Biochemist: The target is human mRNA turnover protein 4 homolog: MPKSKRDKKVSLTKTAKKGLELKQNLIEELRKCVDTYKYLFIFSVANMRNSKLKDIRNAWKHSRMFFGKNKVMMVALGRSPSDEYKDNLHQVSKRLRGEVGLLFTNRTKEEVNEWFTKYTEMDYARAGNKAAFTVSLDPGPLEQFPHSMEPQLRQLGLPTALKRGVVTLLSDYEVCKEGDVLTPEQARVLKLFGYEMAEFKVTIKYMWDSQSGRFQQMGDDLPESASESTEESDSEDDD

The starting minibinder is: GEEEEEEELEREFEELYEDFKKMYEEKGGSSEKMLRKYVIYLAYLFYDDDDEKLEAFLRWLRRR

Co-folded model of the target and the binder:
């Protein structure tokens, strides 16, 4: 086959066009939600787990949550005052950085805050997380592990051996200290020993009101002061 | 070298632009001003996980 075929103009593949269509559908859904719901909240997620987010979606059936695809969401809402879909939505777009999402709901600010303040779940830390507390293991038999796991434990750095077919920790071993940035090995040891230290938490950061177009930061306006709290300046350039 | 890869990237951008233009025309668009806005819109979606290529495409489009 001549290689010159690759130098010819090539249309977008069917797969690439389908991917664009899915993103366009997401934009339409986001704009429909802007038109449908009273409030839009920006939330951040600590220690994101997809299964936990799915559980929240099930608990909030009459609301819509979007997480990920920050650039698609920015396109949907608009990036500047000149191209925003509704008043002040460019302020929402400015905050779509990192592990954040959008919650569209008719529930009040107080209901949303109360629910998400109470909702936390523990999980195992991952490499790169900071250790929430110090974990040290005492020497002795580790009867929770089958003897076949002893080589893996040694590979992770534990001073283990088999004594009469039982995995045995030969000396004190510090897995991590509070505040340490966990290595992949440390995170795996913590998981194997059942130490959960990563808190899945959703924090509501900002709110946008669809009727007034008012944008405000959550958590700084006690006792619900009118949105005169420090607002970020509108200095972001249009691309 | 680097020059050949930049030239190949610009050829990729030209092909992509023509595909985006075709998509715009399939929706009944005919305005040159609206075409540019639609191409930028599609570029943001197409390169949504590649900021470097997105910026390169937008720079290329401005010079065009």
């Amino acid at each position: 086959m001549p290689k010159s075929k690759r130098d010819k103009k090539v249309s977008l593949t069917k797969t690439a066009k389908k991917g664009l269509e899915l993103k366009q559908n997401l934009i339409e859904e986001l704009r429909k939600c802007v038109d449908t719901y009273k409030y839009l909240f920006i939330f951040s997620v600590a220690n994101m787990r997809n299964s936990k987010l799915k559980d929240i979606r099930n608990a909030w059936k009459h609301s819509r949550m979007f997480f990920g695809k920050n650039k698609v969401m920015m396109v949907a809402l608009g990036r500047s005052p000149s191209d925003e879909y509704k008043d002040n939505l460019h302020q929402v777009s400015k905050r779509l950085r990192g592990e954040v999402g959008l919650l569209f709901t008719n529930r009040t600010k107080e209901e949303v805050n109360e629910w998400f303040t109470k909702y936390t779940e523990m999980d195992y830390a991952r490499a790169g997380n900071k250790a929430a507390f110090t974990v040290s293991l005492d020497p002795g038999p580790l009867e929770q592990f089958p003897h076949s796991m002893e080589p893996q434990l040694r590979q992770l750095g534990l001073p283990t051996a088999l004594k009469r077919g039982v995995v045995t920790l030969l000396s004190d071993y510090e897995v991590c200290k509070e505040g340490d940035v966990l290595t992949p090995e440390q995170a795996r040891v913590l998981k194997l020993f059942g130490y959960e230290m990563a808190e899945f938490k959703v924090t509501i950061k900002y709110m946008w009101d669809s009727q007034s177009g008012r944008f405000q930061q959550m958590g700084d306006d006690l006792p619900e002061s009118a949105s005169e709290s420090t607002e970020e300046s509108d200095s972001e350039d249009d691309d | 070298g680097e020059e050949e890869e930049e030239e190949e990237l610009e050829r990729e951008f030209e092909e992509l632009y023509e595909d985006f233009k075709k998509m715009y025309e399939e929706k009944g668009g005919s305005s040159e001003k609206m075409l540019r806005k639609y191409v930028i819109y599609l570029a943001y979606l197409f390169y949504d996980d590649d900021d470097e290529k997105l910026e390169a495409f937008l720079r290329w489009l401005r010079r065009r």

Structural biologist: All structures and binding changes here are computed predictions, unconfirmed by measurement.

Biochemist: Is binding enhanced by the binder mutations L16->I and Y41->E?

Structural biologist: Yes, predicted binding is enhanced, and this candidate becomes the baseline. Position 41 trades its hydrogen bond and packing with target Q24 for a salt bridge with R31, still touching I27 and V75. I16 only grazes target L12, where leucine packed. The charge pairing plausibly helps, but neither mutation is isolated.

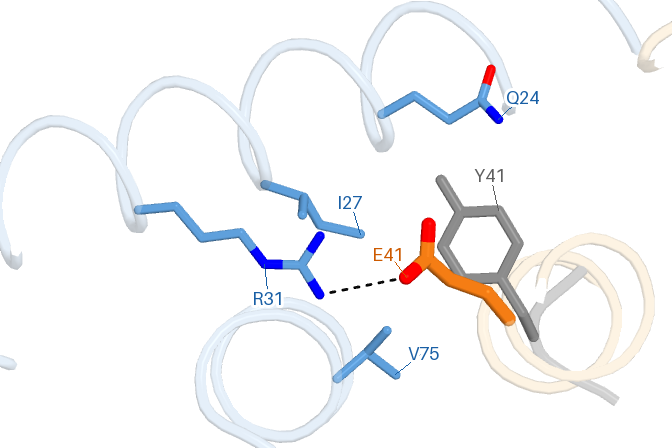
Y41->E near target Q24 and R31, with the old side chain gray, the new one orange and target residues blue. Only one of the repeated predictions is pictured each time, with dashes for its possible hydrogen bonds; the text goes by what most predictions agree on, which may be fewer bonds.

Biochemist: Could E41->Y with D48->I cost the binder some grip?

Structural biologist: Yes, the modelled grip loosens, so the baseline stays. Tyrosine forfeits the bridge to target R31. In the binder's loop, I48 exchanges a bridge to target K23 for contacts with K71 and V72. Either loss could matter.

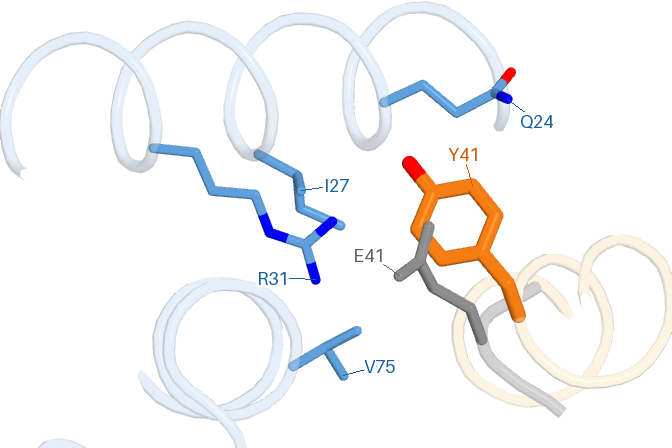
E41->Y among target Q24, I27, R31 and V75.

Biochemist: How would you classify the effect of E15->A?

Structural biologist: Predicted binding is essentially unchanged, and the baseline stands. Glutamate rests against target V10 while alanine hardly reaches it, suggesting that contact is dispensable.

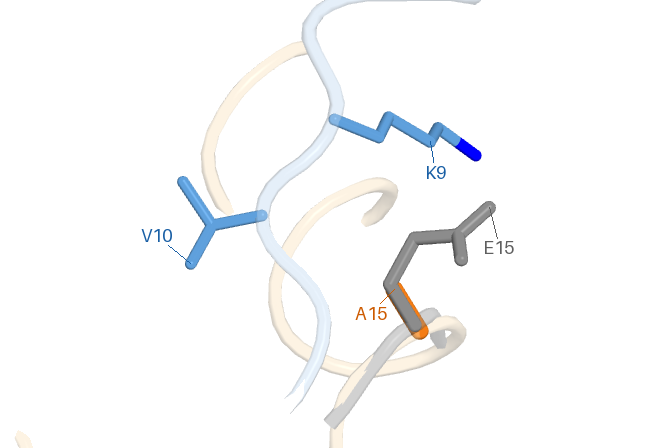
E15->A beside target K9 and V10.

Biochemist: Should E15->A with D48->I go into affinity maturation?

Structural biologist: Yes, the pair is predicted to boost binding, and both carry forward. I48 gives up the bridge to target K23 and lies against V72 and K71, whose hydrocarbon stem can suit a nonpolar neighbor. Since E15->A alone is neutral, isoleucine probably supplies the gain, which implicates E41->Y in the earlier setback.

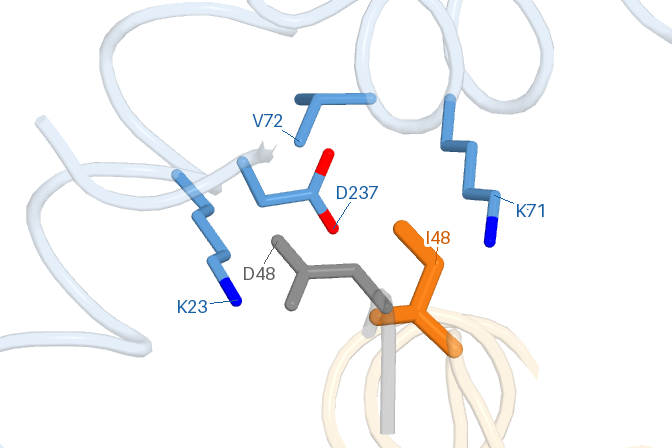
D48->I near target K23, K71 and V72.

Biochemist: Which way does binding move with R11->D and I16->F?

Structural biologist: Neither way appreciably, by prediction, so neither is kept. D11 gains a hydrogen bond to target S4 and a salt bridge to K8, while the larger F16 reaches target V10 as well as L12. These added contacts bring no evident benefit.

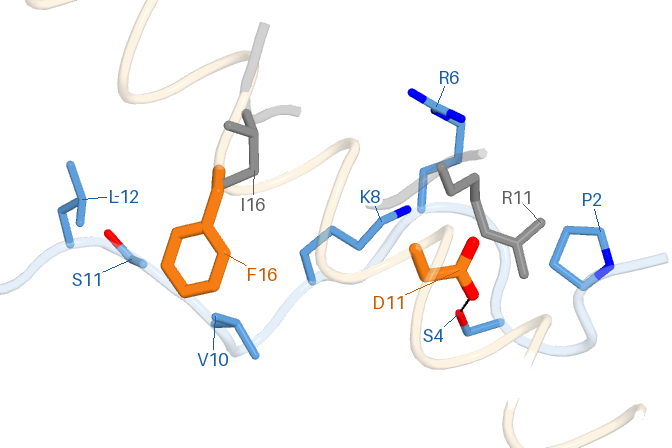
R11->D and I16->F near target S4, K8, V10 and L12.

Biochemist: With D19->A and F46->I, would the complex be more or less stable?

Structural biologist: Less stable in the model, so both are dropped. Alanine cannot make aspartate's hydrogen bond to the backbone of target L12. Isoleucine only brushes target L12 and L20, which the phenylalanine ring covers. Either the polar anchor or the hydrophobic packing could account for the decline.

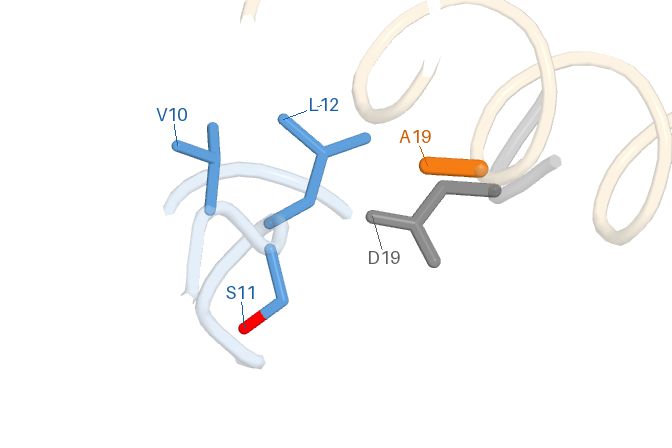
D19->A beside target V10, S11 and L12.

Biochemist: Do M23->H and F46->Y enhance binding?

Structural biologist: No, predicted binding is greatly diminished, and the baseline holds. There, binder M23 touches target K17, and binder F46 meets target L12 and L20. Both replacements add polarity, perhaps unwelcome here, but this candidate cannot be placed reliably on the target, so contacts offer no explanation.

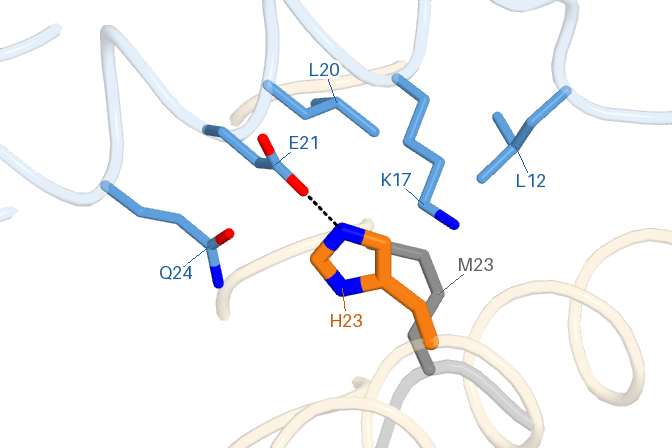
M23->H with target K17, L20 and Q24.

Biochemist: Could Y44->R with I48->V weaken the grip?

Structural biologist: Yes, the predicted grip probably loosens, so the pair is set aside. R44 preserves tyrosine's contact with target V75. The shorter V48 keeps target K71 but loses V72, and binder D49 loses its bridge to K71. Reduced loop contact may be responsible.

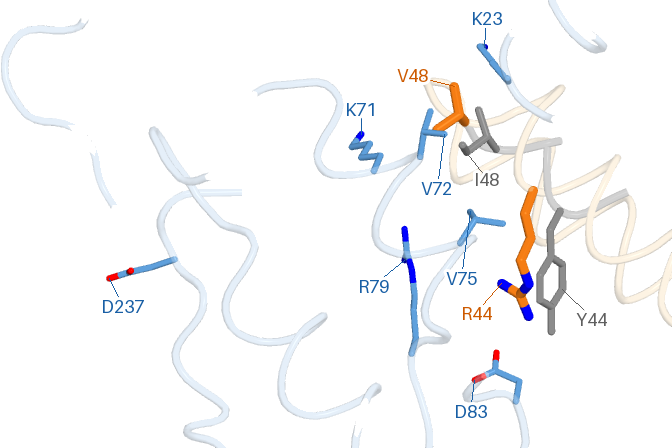
Y44->R and I48->V near target K71, V72, V75 and D83.

Biochemist: Is binding increased, decreased or unchanged with D19->E and M23->I?

Structural biologist: About unchanged, as computed, and neither is adopted. E19 loses the backbone hydrogen bond to target L12 but still touches that residue and bridges to K17. I23 loses methionine's contact with target K17. Gains and losses may cancel.

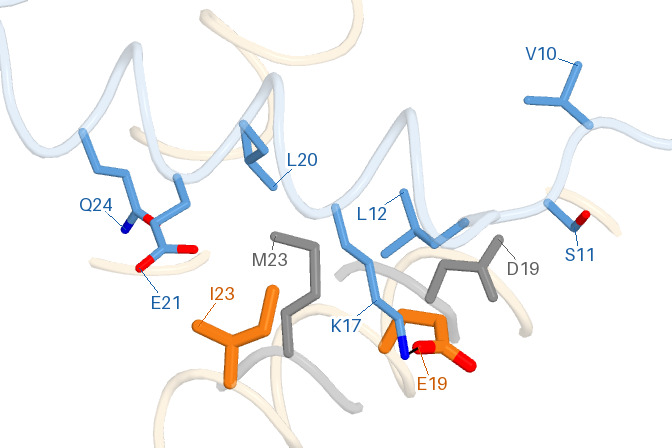
D19->E and M23->I near target L12, K17 and L20.

Biochemist: Does Y44->R alone belong in affinity maturation?

Structural biologist: Yes, it is expected to boost binding, and it joins the baseline. Arginine's long stem stays against target V75 while its positive tip pairs with D83. This points to I48->V as the likely liability when the two come together.

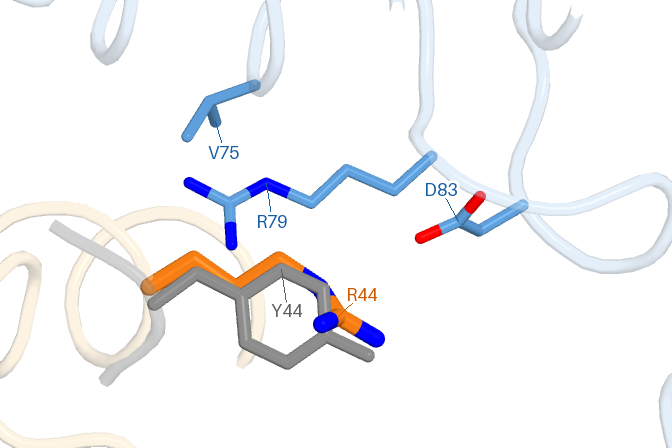
Y44->R beside target V75, R79 and D83.

Biochemist: In which direction does L45->M take binding?

Structural biologist: Sharply downward in the prediction, so leucine stays. L45, on the binder's second helix, nestles among target K23, I27 and V75. Methionine keeps the first two but meets Q24 instead of V75, and binder M23 and E26 lose contact with target K17. Leucine's branched shape seems to matter beyond simple hydrophobicity.

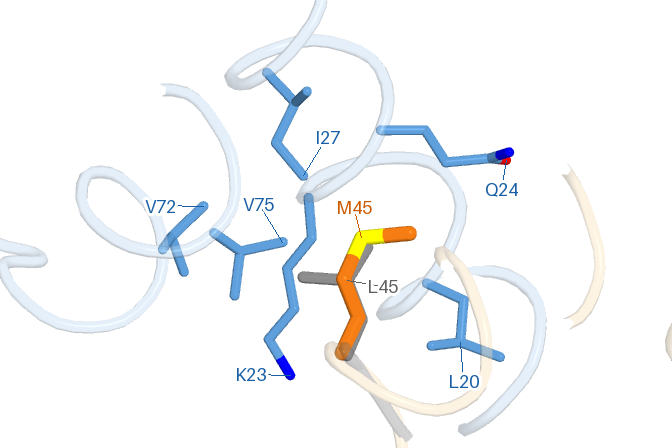
L45->M among target K23, Q24, I27 and V75.

Biochemist: Would A15->W with D51->Q make the complex more or less stable?

Structural biologist: About equally stable in the model, so the baseline remains. Tryptophan spreads across target D7 through V10, where alanine has little contact. Position 51, previously just skimming target R79, hydrogen-bonds to the backbone of D239. Losses elsewhere, including binder Y38's hydrogen bond to target Q24, may offset this.

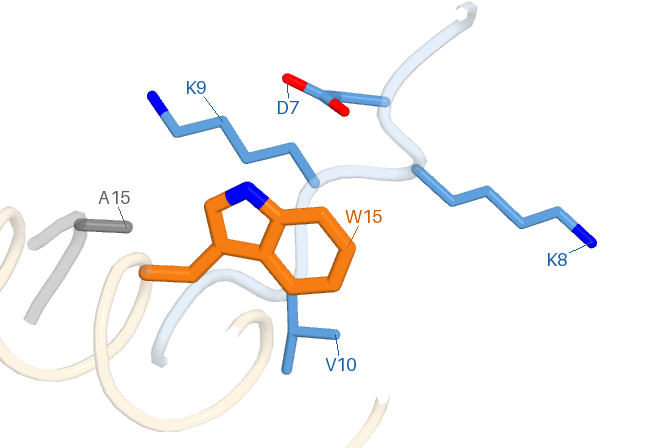
A15->W alongside target D7, K8, K9 and V10.

Biochemist: Is binding enhanced by I16->V with E41->Y?

Structural biologist: No, computed binding is greatly diminished, and neither is retained. The smaller V16 loses hold of target L12, and tyrosine again replaces the bridge to target R31 with packing against Q24. That fits a preference for glutamate, though both mutations may contribute.

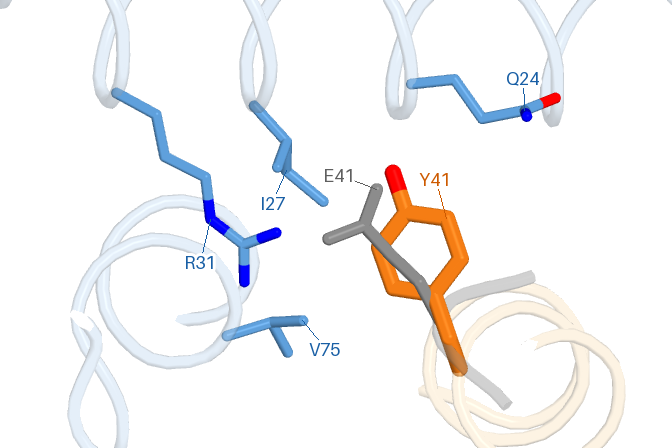
E41->Y near target Q24, I27 and R31.

Biochemist: Could Y38->H with L42->Y cost some grip?

Structural biologist: Yes, the modelled grip loosens greatly, so both are discarded. Binder Y38 and L42 both press against target Q24, with Y38 also hydrogen-bonding to it. The shorter histidine makes no consistent contact, and the bulky Y42 only grazes target L20 and Q24. Losing that fit probably hurts, though the blame cannot be divided.

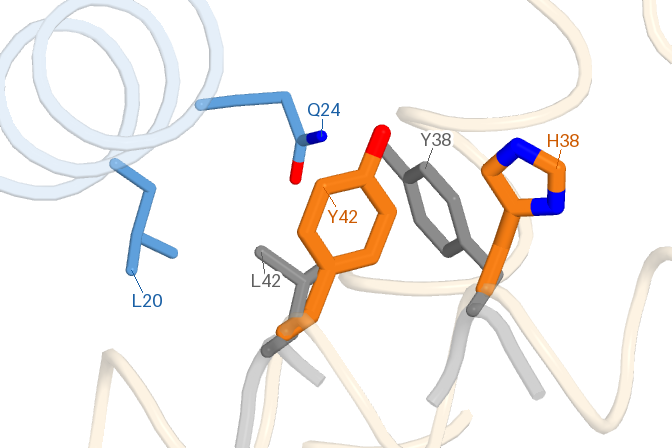
Y38->H and L42->Y beside target L20 and Q24.

Biochemist: Which design is best overall?

Structural biologist: The one carrying E15->A, L16->I, Y41->E, Y44->R and D48->I: GEEEEEEELEREFEAIYEDFKKMYEEKGGSSEKMLRKYVIELARLFYIDDDEKLEAFLRWLRRR

It is predicted to bind far better than the start, with moderate confidence in its interface.

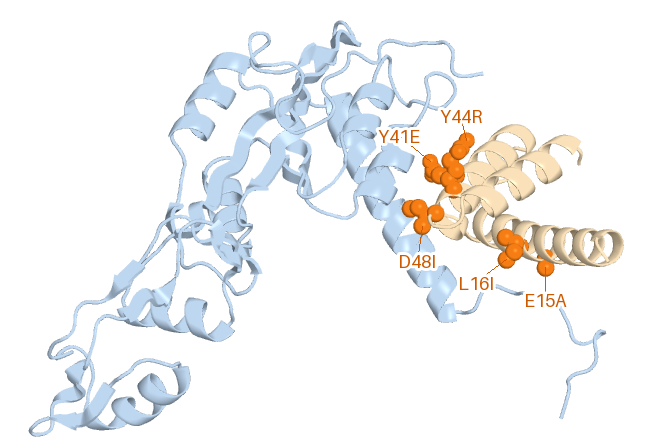
The final complex, with the target pale blue, the binder pale orange and side chains that differ from the start as orange spheres.

Biochemist: What does this target want from a binder?

Structural biologist: The predictions favor snug nonpolar packing flanked by complementary charges. On the binder's second helix, that means L45 against target K23, I27 and V75, glutamate at 41 facing target R31, and arginine at 44 facing target D83. They also favor keeping binder Y38 and L42 on target Q24, aromatic F46 on target L12 and L20, and isoleucine at loop position 48 to reach target V72. From the binder's first helix, nonpolar I16 and F20 and the acidic D19 hold target L12.

Position 15 appears tolerant, and extra contacts near the target's ends bring no clear predicted gain. The clearest thing to avoid is methionine at 45, with tyrosine at 41 and valine at 48 also likely unfavorable. Shrinking 16 or 19, putting histidine at 23, or replacing 38, 42 or 46 looks risky, though that evidence comes only from paired mutations.